# Mutating a nanobody against a Haloarcula RelE/ParE toxin

The target is a RelE/ParE family toxin from a type II toxin-antitoxin system of Haloarcula. The site is a largely helical surface near its N-terminus, together with a short stretch of strand and a loop.

Target sequence: MADVLLAESATDELASFQPDIEQRIRDKLKQAGENPDHYLERLQGRETFKLKIGREYRAEIDWDKNEPVLRVLRIGHRDGFYDS

Starting nanobody (VHH): EVQVVESGGGLVQPGGSLRLSCAASGFTFSFSSLDVGWYRQAPGNQHERVAIILSSGRTFYPDSVKGRFTISRDNAKNTGYLQMNSLKSEDTAVYYCATIYNHGAIHPDIYWGQGTQVTVSS

The predicted pose of the binder on its target:
């Protein structure tokens, strides 16, 4: 079990979505906090993890295993998510 | 007690304008820390968010109202506003203000008003 904390940029990105999509993303983030090993995939060449949210969305997560906590760094549409 | 109160609704002809106000009170923290959103619901439809202004001042609009609606805030007056121009019959709905305290937790605190009716009809 890990707490889920949203960086300011992630909360801003959530605000750009309609409420039903925002709720789905928040629910998936909570689910990932309940079982991080199941949901999180380490990004190759990075110290961060990715979370798949339905077919279209991704979150980049800094997983601090010591606290434990999932720090959600950004959320976006899968197309172009990894280009920046 | 936290209170969120909308005003400014009414009947307007197509092409007309209305300005809605959202007065917030009773918070233990500053209004400037809140996001302010405007939502609408017509009979038989789901809620649609038509505008949001973040504590940072950033704004977002869906395509259905972009260019016609403008959200703003006056932090000194603890008030959010929605300027609605070029109104169409499909804008007819009950409009709700929500104030949102985003503190980084997965479920933000959201405080809803009771709604104000906007009717666009000739």
């Amino acid at each position: 079990m890990a707490d889920v904390l949203l960086a300011e940029s992630a909360t801003d990105e959530l605000a750009s979505f309609q409420p039903d999509i925002e709720q789905r993303i928040r629910d998936k983030l909570k689910q990932a906090g309940e079982n991080p090993d199941h949901y999180l995939e380490r990004l190759q060449g990075r110290e961060t993890f990715k979370l798949k949210i339905g077919r279209e969305y991704r979150a980049e997560i800094d997983w601090d295993k010591n606290e434990p906590v999932l720090r959600v760094l950004r959320i976006g549409h899968r197309d172009g998510f990894y280009d920046s | 007690e936290v209170q969120v109160v909308e005003s400014g609704g009414g009947l307007v002809q197509p092409g007309g304008s209305l300005r809605l106000s959202c007065a917030a009170s009773g918070f233990t923290f500053s209004f400037s820390s809140l996001d302010v959103g405007w939502y609408r619901q017509a009979p038989g439809n789901q809620h649609e968010r038509v505008a949001i202004i973040l504590s940072s001042g950033r704004t977002f609009y869906p395509d259905s109202v972009k260019g016609r609606f403008t959200i703003s805030r006056d932090n000194a007056k603890n008030t959010g506003y929605l300027q609605m121009n070029s109104l169409k019959s499909e804008d007819t709905a009950v409009y709700y203000c929500a104030t949102i305290y985003n503190h980084g937790a997965i479920h933000p605190d959201i405080y809803w008003g009771q709604g104000t009716q906007v009717t666009v009809s000739s």

All structures and binding effects here are model predictions, so experiments might show something different. Residues are numbered sequentially along each chain, not by an antibody scheme. Each step mutates the template, meaning the best design so far.

## 1. L54I and G104P

Q: The binder's Leu54, in CDR2, rests against target Asp12 and Ala15, while Gly104, in CDR3, makes a backbone-to-backbone hydrogen bond with target Leu6. What do L54I and G104P do?

A: Predicted affinity decreases sharply, and no reliable bound structure emerges. Proline lacks a backbone NH and restricts the loop, which could disturb the bond to Leu6, though L54I may also contribute.

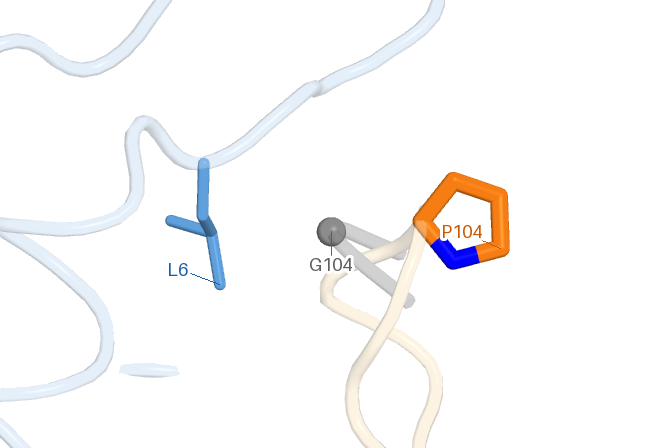
G104P laid onto the template's pose near target Leu6, with the old side chain gray, the new one orange and target residues blue. Throughout, dashed lines are the polar contacts of just the one model drawn; the discussion ignores those that don't recur across predictions.

## 2. F60S, G104R, A105I and H107Y

Q: Binder Phe60, in CDR2, covers target Ala15 and Ser16, and Gly104 bonds to target Leu6. In CDR3, Ala105 and His107 only graze the target around Arg26. How do F60S, G104R, A105I and H107Y fare?

A: They bring a large decrease in predicted affinity. The binder's placement becomes uncertain, perhaps because it loses an aromatic contact while CDR3 gains bulk.

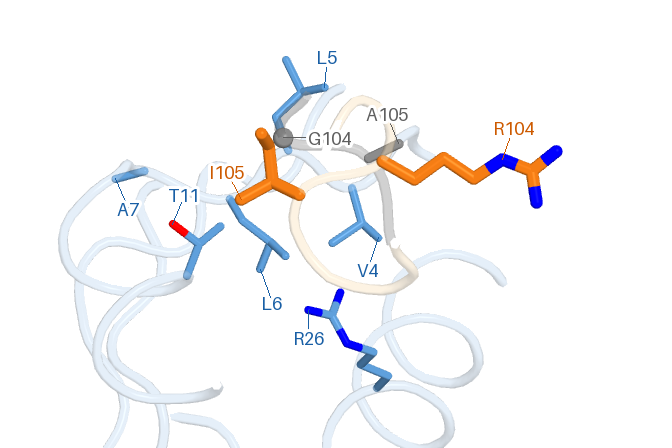
A105I and G104R laid onto the template's pose near target Val4, Leu6 and Arg26.

## 3. S56N

Q: Ser56, in the binder's CDR2, has no lasting contact with the target. Does S56N matter?

A: Yes, predicted affinity decreases, and the complex cannot be modelled with confidence. The contacts do not explain why.

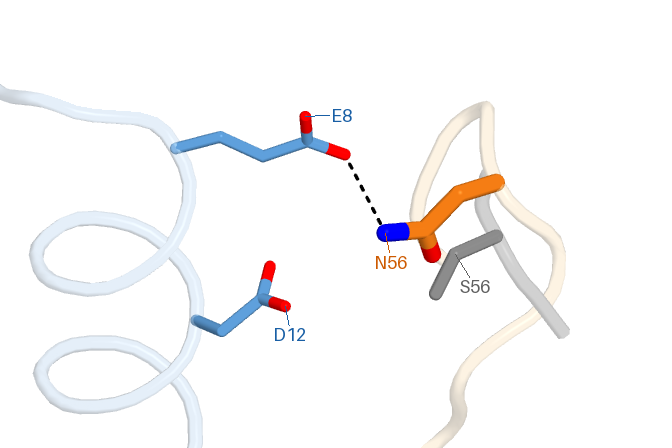
S56N with target Glu8 and Asp12.

## 4. G104T and P108H

Q: Binder Gly104 bonds to the backbone of target Leu6, and Pro108, also in CDR3, lies against target Arg26. What follows from G104T and P108H?

A: The pair decreases predicted affinity and leaves no dependable pose. A branched side chain at 104 or the loss of proline's rigidity could reshape the loop.

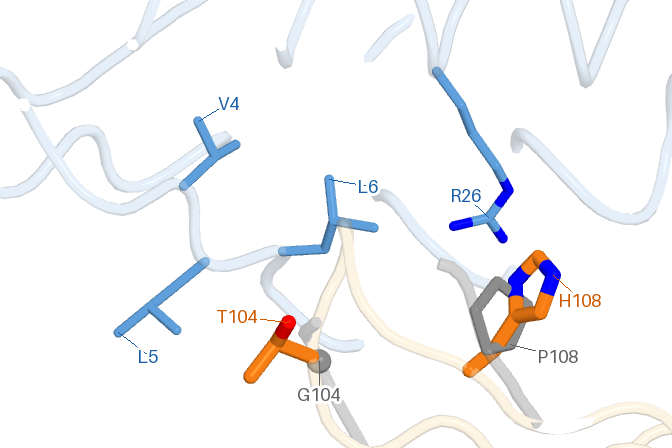
G104T and P108H laid onto the template's pose near target Val4, Leu5, Leu6 and Arg26.

## 5. I106V

Q: Ile106, in the binder's CDR3, nestles against target Val4, Arg26 and Leu29, and its backbone hydrogen-bonds to Arg26. What does I106V do?

A: Predicted affinity increases, and this variant becomes the template. Val106 keeps those contacts and adds target Lys30, while binder His107 settles against Arg26. Valine is still hydrophobic but one carbon smaller, which may let the loop sit more snugly.

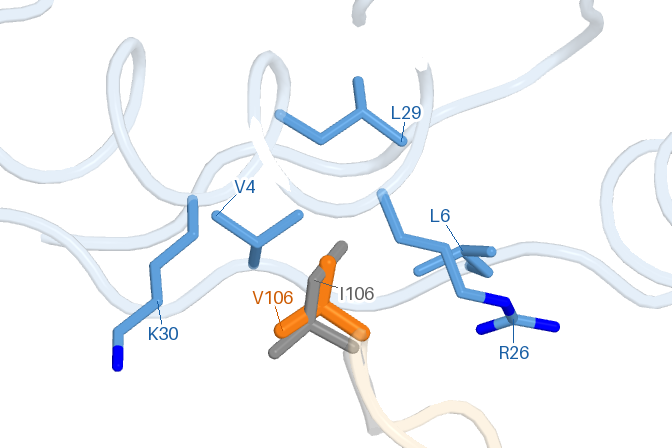
I106V among target Val4, Leu6, Arg26, Leu29 and Lys30.

## 6. R58Y, F60W, N102I and G104R

Q: Binder Arg58 forms a salt bridge with target Asp12, and Phe60 covers target Ala15 and Ser16. Binder Asn102 brushes target Thr11 and Arg26, and Gly104 bonds to target Leu6. What happens with R58Y, F60W, N102I and G104R?

A: Predicted affinity decreases steeply, with no clear binding mode. Tyrosine cannot replace arginine's charge opposite Asp12, but that is only one possible cause among these mutations.

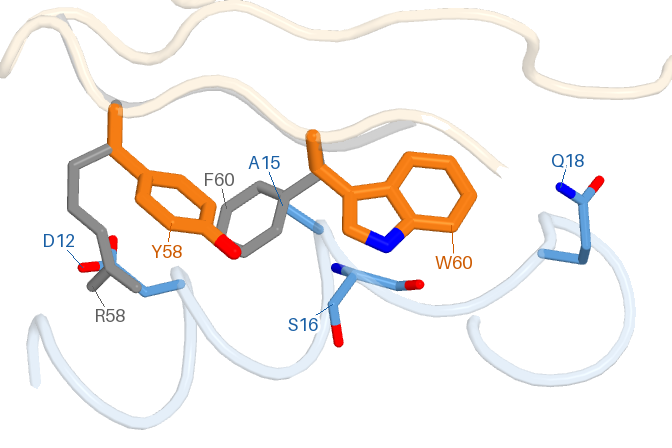
F60W and R58Y laid onto the template's pose near target Asp12, Ala15, Ser16 and Gln18.

## 7. A105Y and V106Y

Q: Binder Ala105 lightly touches target Val4, Leu6 and Arg26, while Val106 sits against target Val4, Arg26, Leu29 and Lys30. What is the effect of A105Y and V106Y?

A: A large decrease in predicted affinity follows. The pose is unresolved, and two adjacent aromatic rings probably need more room than this surface offers.

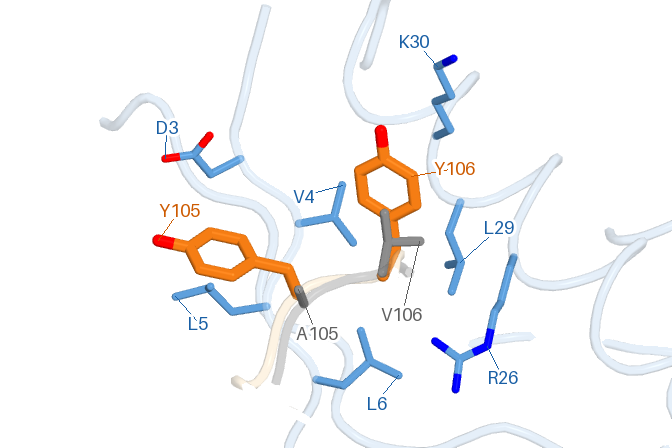
V106Y and A105Y with target residues including Val4, Leu6, Arg26 and Leu29.

## 8. G104V and H107F

Q: Binder Gly104 pairs with the backbone of target Leu6, and His107 leans on target Arg26. How does a variant with G104V and H107F compare?

A: Its predicted affinity decreases greatly, and it cannot be placed reliably. Valine may crowd the target strand, and phenylalanine removes polar groups beside a charged residue, but their effects cannot be separated.

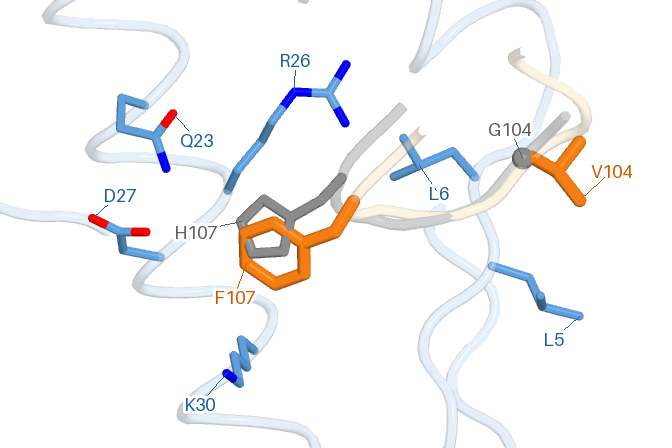
H107F and G104V with target residues including Leu6, Arg26 and Lys30.

## 9. H107W and P108E

Q: Binder His107 and Pro108 both rest on target Arg26. What comes of H107W and P108E?

A: Predicted affinity decreases sharply. Tryptophan and glutamate can both pair well with arginine, yet no convincing complex appears, suggesting that loop shape matters more here.

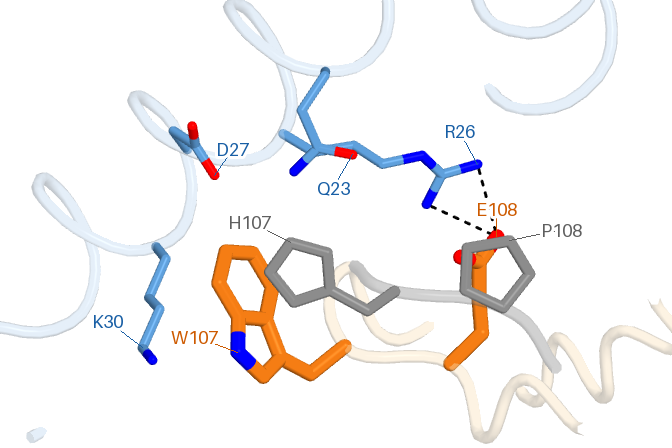
H107W and P108E with target Gln23, Arg26, Asp27 and Lys30.

## 10. V106F

Q: Binder Val106 occupies the patch formed by target Val4, Arg26, Leu29 and Lys30. What does V106F do there?

A: This mutation alone greatly decreases predicted affinity and leaves the pose in doubt. Phenylalanine is hydrophobic too, so its size and shape are the likely problem.

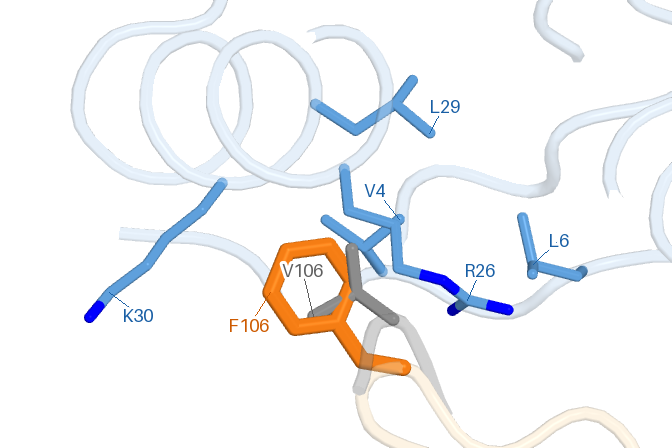
V106F among target Val4, Leu6, Arg26, Leu29 and Lys30.

## 11. L54N, R58N, F60L and P108Q

Q: In the binder, Leu54 touches target Asp12, Arg58 forms a salt bridge with it, Phe60 covers target Ala15 and Ser16, and Pro108 meets target Arg26. How do L54N, R58N, F60L and P108Q fare?

A: Predicted affinity decreases by a wide margin, without a trustworthy pose. Losing a charge pair while altering packing in two loops plausibly removes too much support.

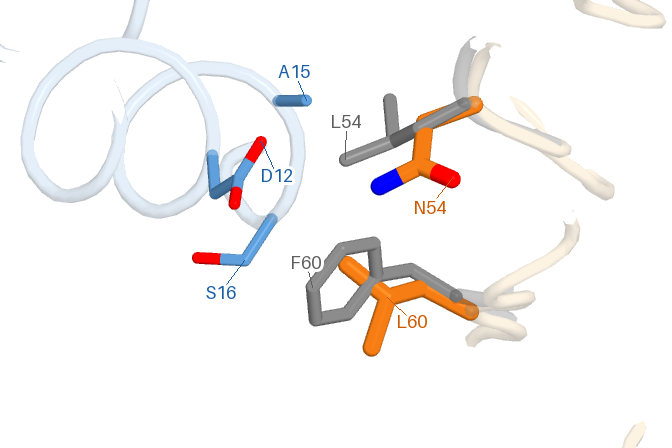
F60L and L54N with target Asp12, Ala15 and Ser16.

## 12. V106E

Q: Binder Val106 touches the target's hydrophobic Val4 and Leu29 and its positively charged Arg26 and Lys30. What happens with V106E?

A: There is a large decrease in predicted affinity, and no settled pose. Burying a carboxylate against Val4 and Leu29 probably costs more than the nearby positive charges repay.

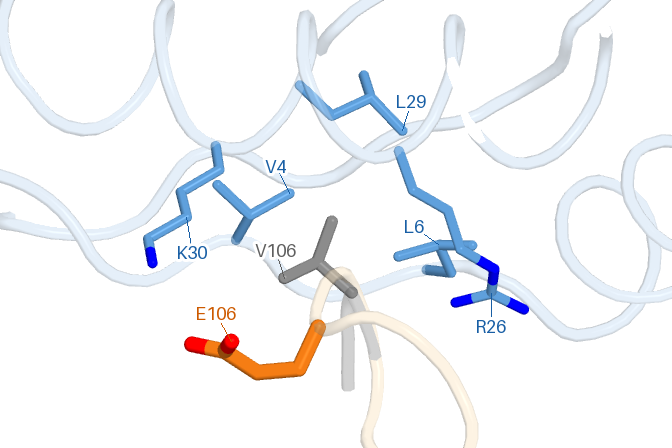
V106E among target Val4, Leu6, Arg26, Leu29 and Lys30.

## 13. G104Y and V106Y

Q: Binder Gly104 bonds to target Leu6, and Val106 fills the patch around target Val4 and Leu29. What do G104Y and V106Y do?

A: Together they sharply decrease predicted affinity, and the binding mode is unclear. Crowding at 106 would agree with step 10, although Tyr104 may add to it.

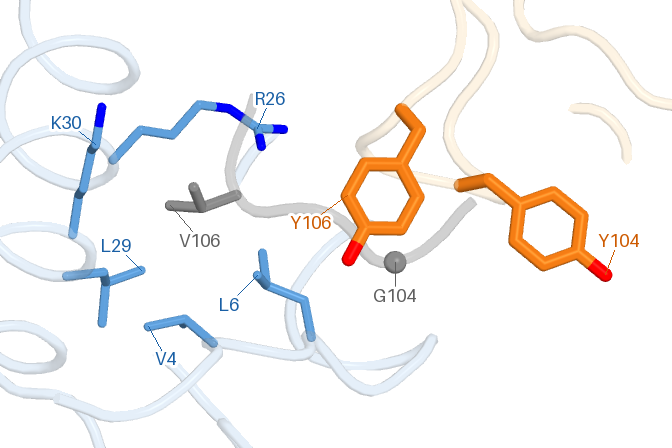
V106Y and G104Y laid onto the template's pose near target Val4, Leu6, Arg26, Leu29 and Lys30.

## 14. H107N

Q: Binder His107 lies against target Arg26. What is the effect of H107N?

A: Predicted affinity is essentially unchanged, and the template stays. Asn107 only skims target Gln23 and Arg26, so the histidine's packing seems to contribute little.

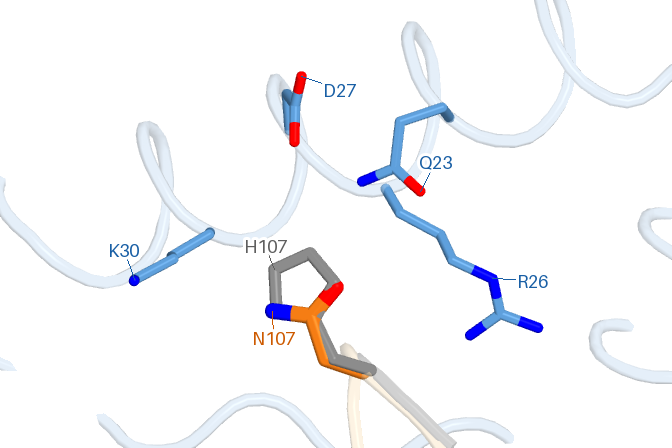
H107N with target Gln23, Arg26, Asp27 and Lys30.

## 15. P108L

Q: The ring of binder Pro108 rests on target Arg26. How does P108L compare?

A: Predicted affinity decreases steeply, and the binder has no well-defined position. Leucine is also nonpolar, which suggests that proline's compact shape or backbone restraint is what counts.

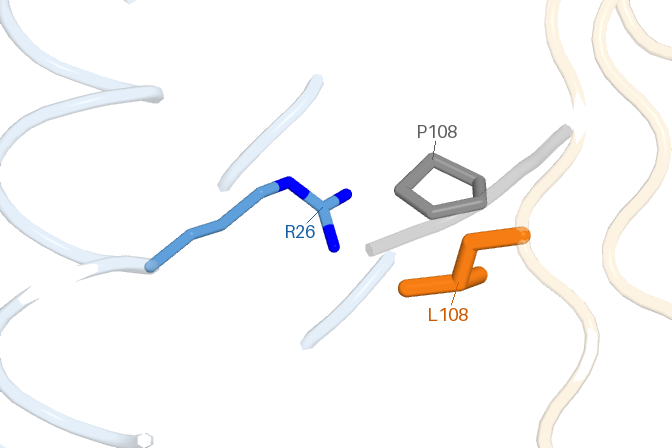
P108L laid onto the template's pose beside target Arg26.

## 16. L54E and G104S

Q: Binder Leu54 touches target Asp12, and Gly104 bonds to target Leu6. What follows from L54E and G104S?

A: The result is a large decrease in predicted affinity, with an uncertain pose. Repulsion between Glu54 and target Asp12 is a plausible cause, though neither mutation is tested alone.

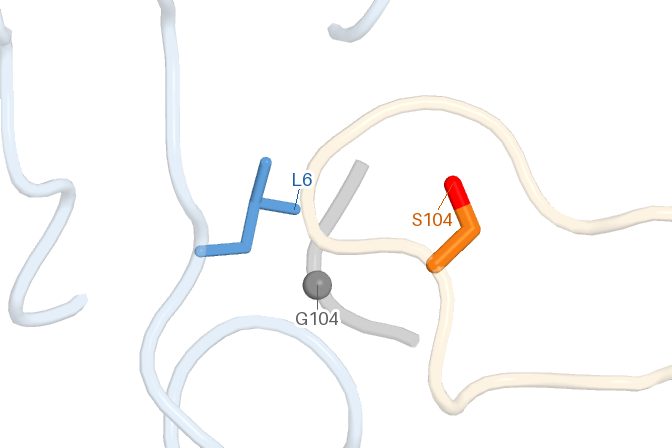
G104S laid onto the template's pose beside target Leu6.

## 17. I52T and H107T

Q: Binder Ile52, in CDR2, sits against target Ala15, and His107 against target Arg26. What do I52T and H107T do?

A: Predicted affinity increases, and both mutations enter the template. Thr107 hydrogen-bonds to target Lys30, while Thr52 hardly reaches Ala15 and binder Arg58 loses its salt bridge with target Asp12. The new hydrogen bond may outweigh those losses, but the step does not isolate it.

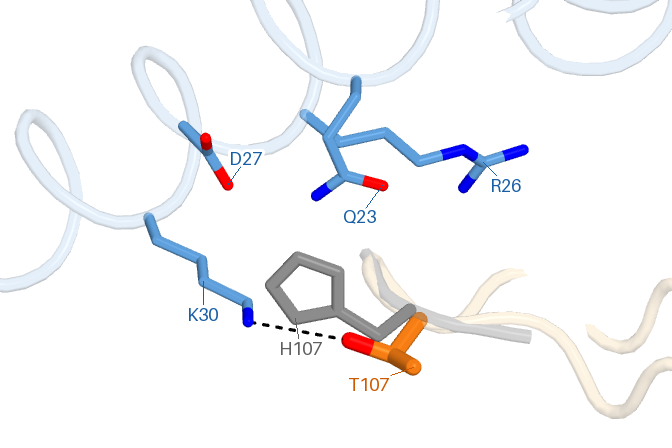
H107T with target Gln23, Arg26, Asp27 and Lys30.

## 18. S33D and T52I

Q: Binder Ser33, in CDR1, makes no consistent target contact, and Thr52 grazes target Ala15. What happens with S33D and T52I?

A: Predicted affinity decreases. Ile52 packs against Ala15 again and the Arg58 salt bridge returns, but binder Arg49 loses a hydrogen bond to the backbone of target Leu14. Asp33 stays out of contact, and these mixed changes do not clearly explain the result.

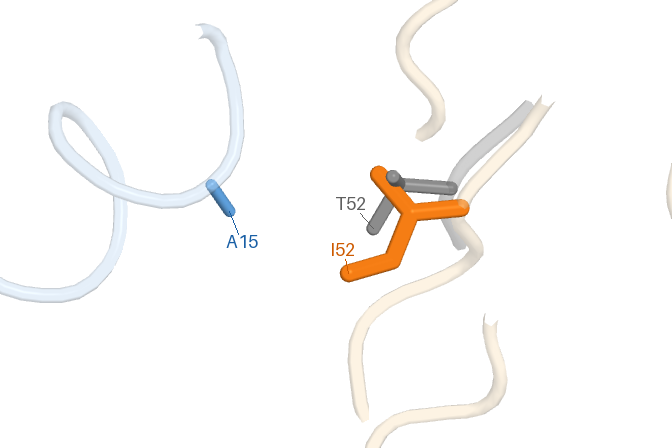
T52I beside target Ala15.

## 19. T52I, G104S, T107N and I110Y

Q: In the binder, Thr52 grazes target Ala15, Gly104 bonds to target Leu6, Thr107 bonds to target Lys30, and Ile110 in CDR3 has no regular partner. How do T52I, G104S, T107N and I110Y fare?

A: They increase predicted affinity, and all are carried forward. The backbone of Ser104 bonds to target Arg26 instead of Leu6, and Asn107 makes no lasting contact. Ile52 and Tyr110 just brush target Ala15 and Glu22, respectively.

Binder Arg58 regains its salt bridge with target Asp12 and packs against it, Leu54 shifts from Asp12 to Ala15, and Arg49 loses its bond to target Leu14 and its packing against Ala15. The gain may reflect a resettling of the whole interface, so no single mutation gets the credit.

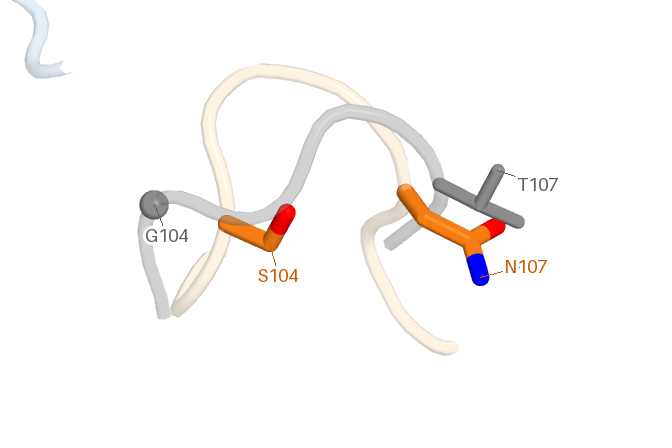
G104S and T107N, with the old binder laid onto the new pose and no target residue close enough to be drawn.

## The best design and what the target wants

Step 19 gives the best design overall: EVQVVESGGGLVQPGGSLRLSCAASGFTFSFSSLDVGWYRQAPGNQHERVAIILSSGRTFYPDSVKGRFTISRDNAKNTGYLQMNSLKSEDTAVYYCATIYNHSAVNPDYYWGQGTQVTVSS

It differs from the start by G104S, I106V, H107N and I110Y. Its predicted affinity is much higher, and its interface is modelled with moderate confidence.

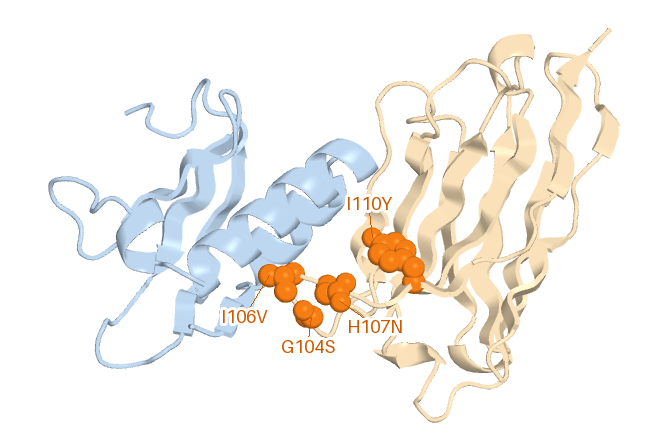
The whole final complex, with the target pale blue, the binder pale orange and side chains that differ from the start as orange spheres.

In the binder's CDR3, the predictions favor a compact loop against target Val4, Leu6, Arg26, Leu29 and Lys30. The clearest preferences are a small hydrophobic side chain at 106, where valine outdoes isoleucine, and proline at 108. Small residues appear to suit 104 and 105, whose backbones both bond to Arg26 in the final model. Position 107 accepts polar histidine, asparagine or threonine.

In CDR2, the favored design has a positive Arg58 opposite target Asp12, with nonpolar Leu54 and Phe60 over target Ala15, although these positions change only in combinations. In the binder's framework, Tyr39, His47 and Arg49 surround target Pro19. Arg49 also hydrogen-bonds to target Ala15, Phe17 and Gln18 and forms a salt bridge with Glu22. No step mutates these framework residues.

The predictions argue against an aromatic ring or negative charge at binder position 106, replacing Pro108, and asparagine at 56. Less directly, they disfavor a negative charge at 54 and anything larger than serine at 104.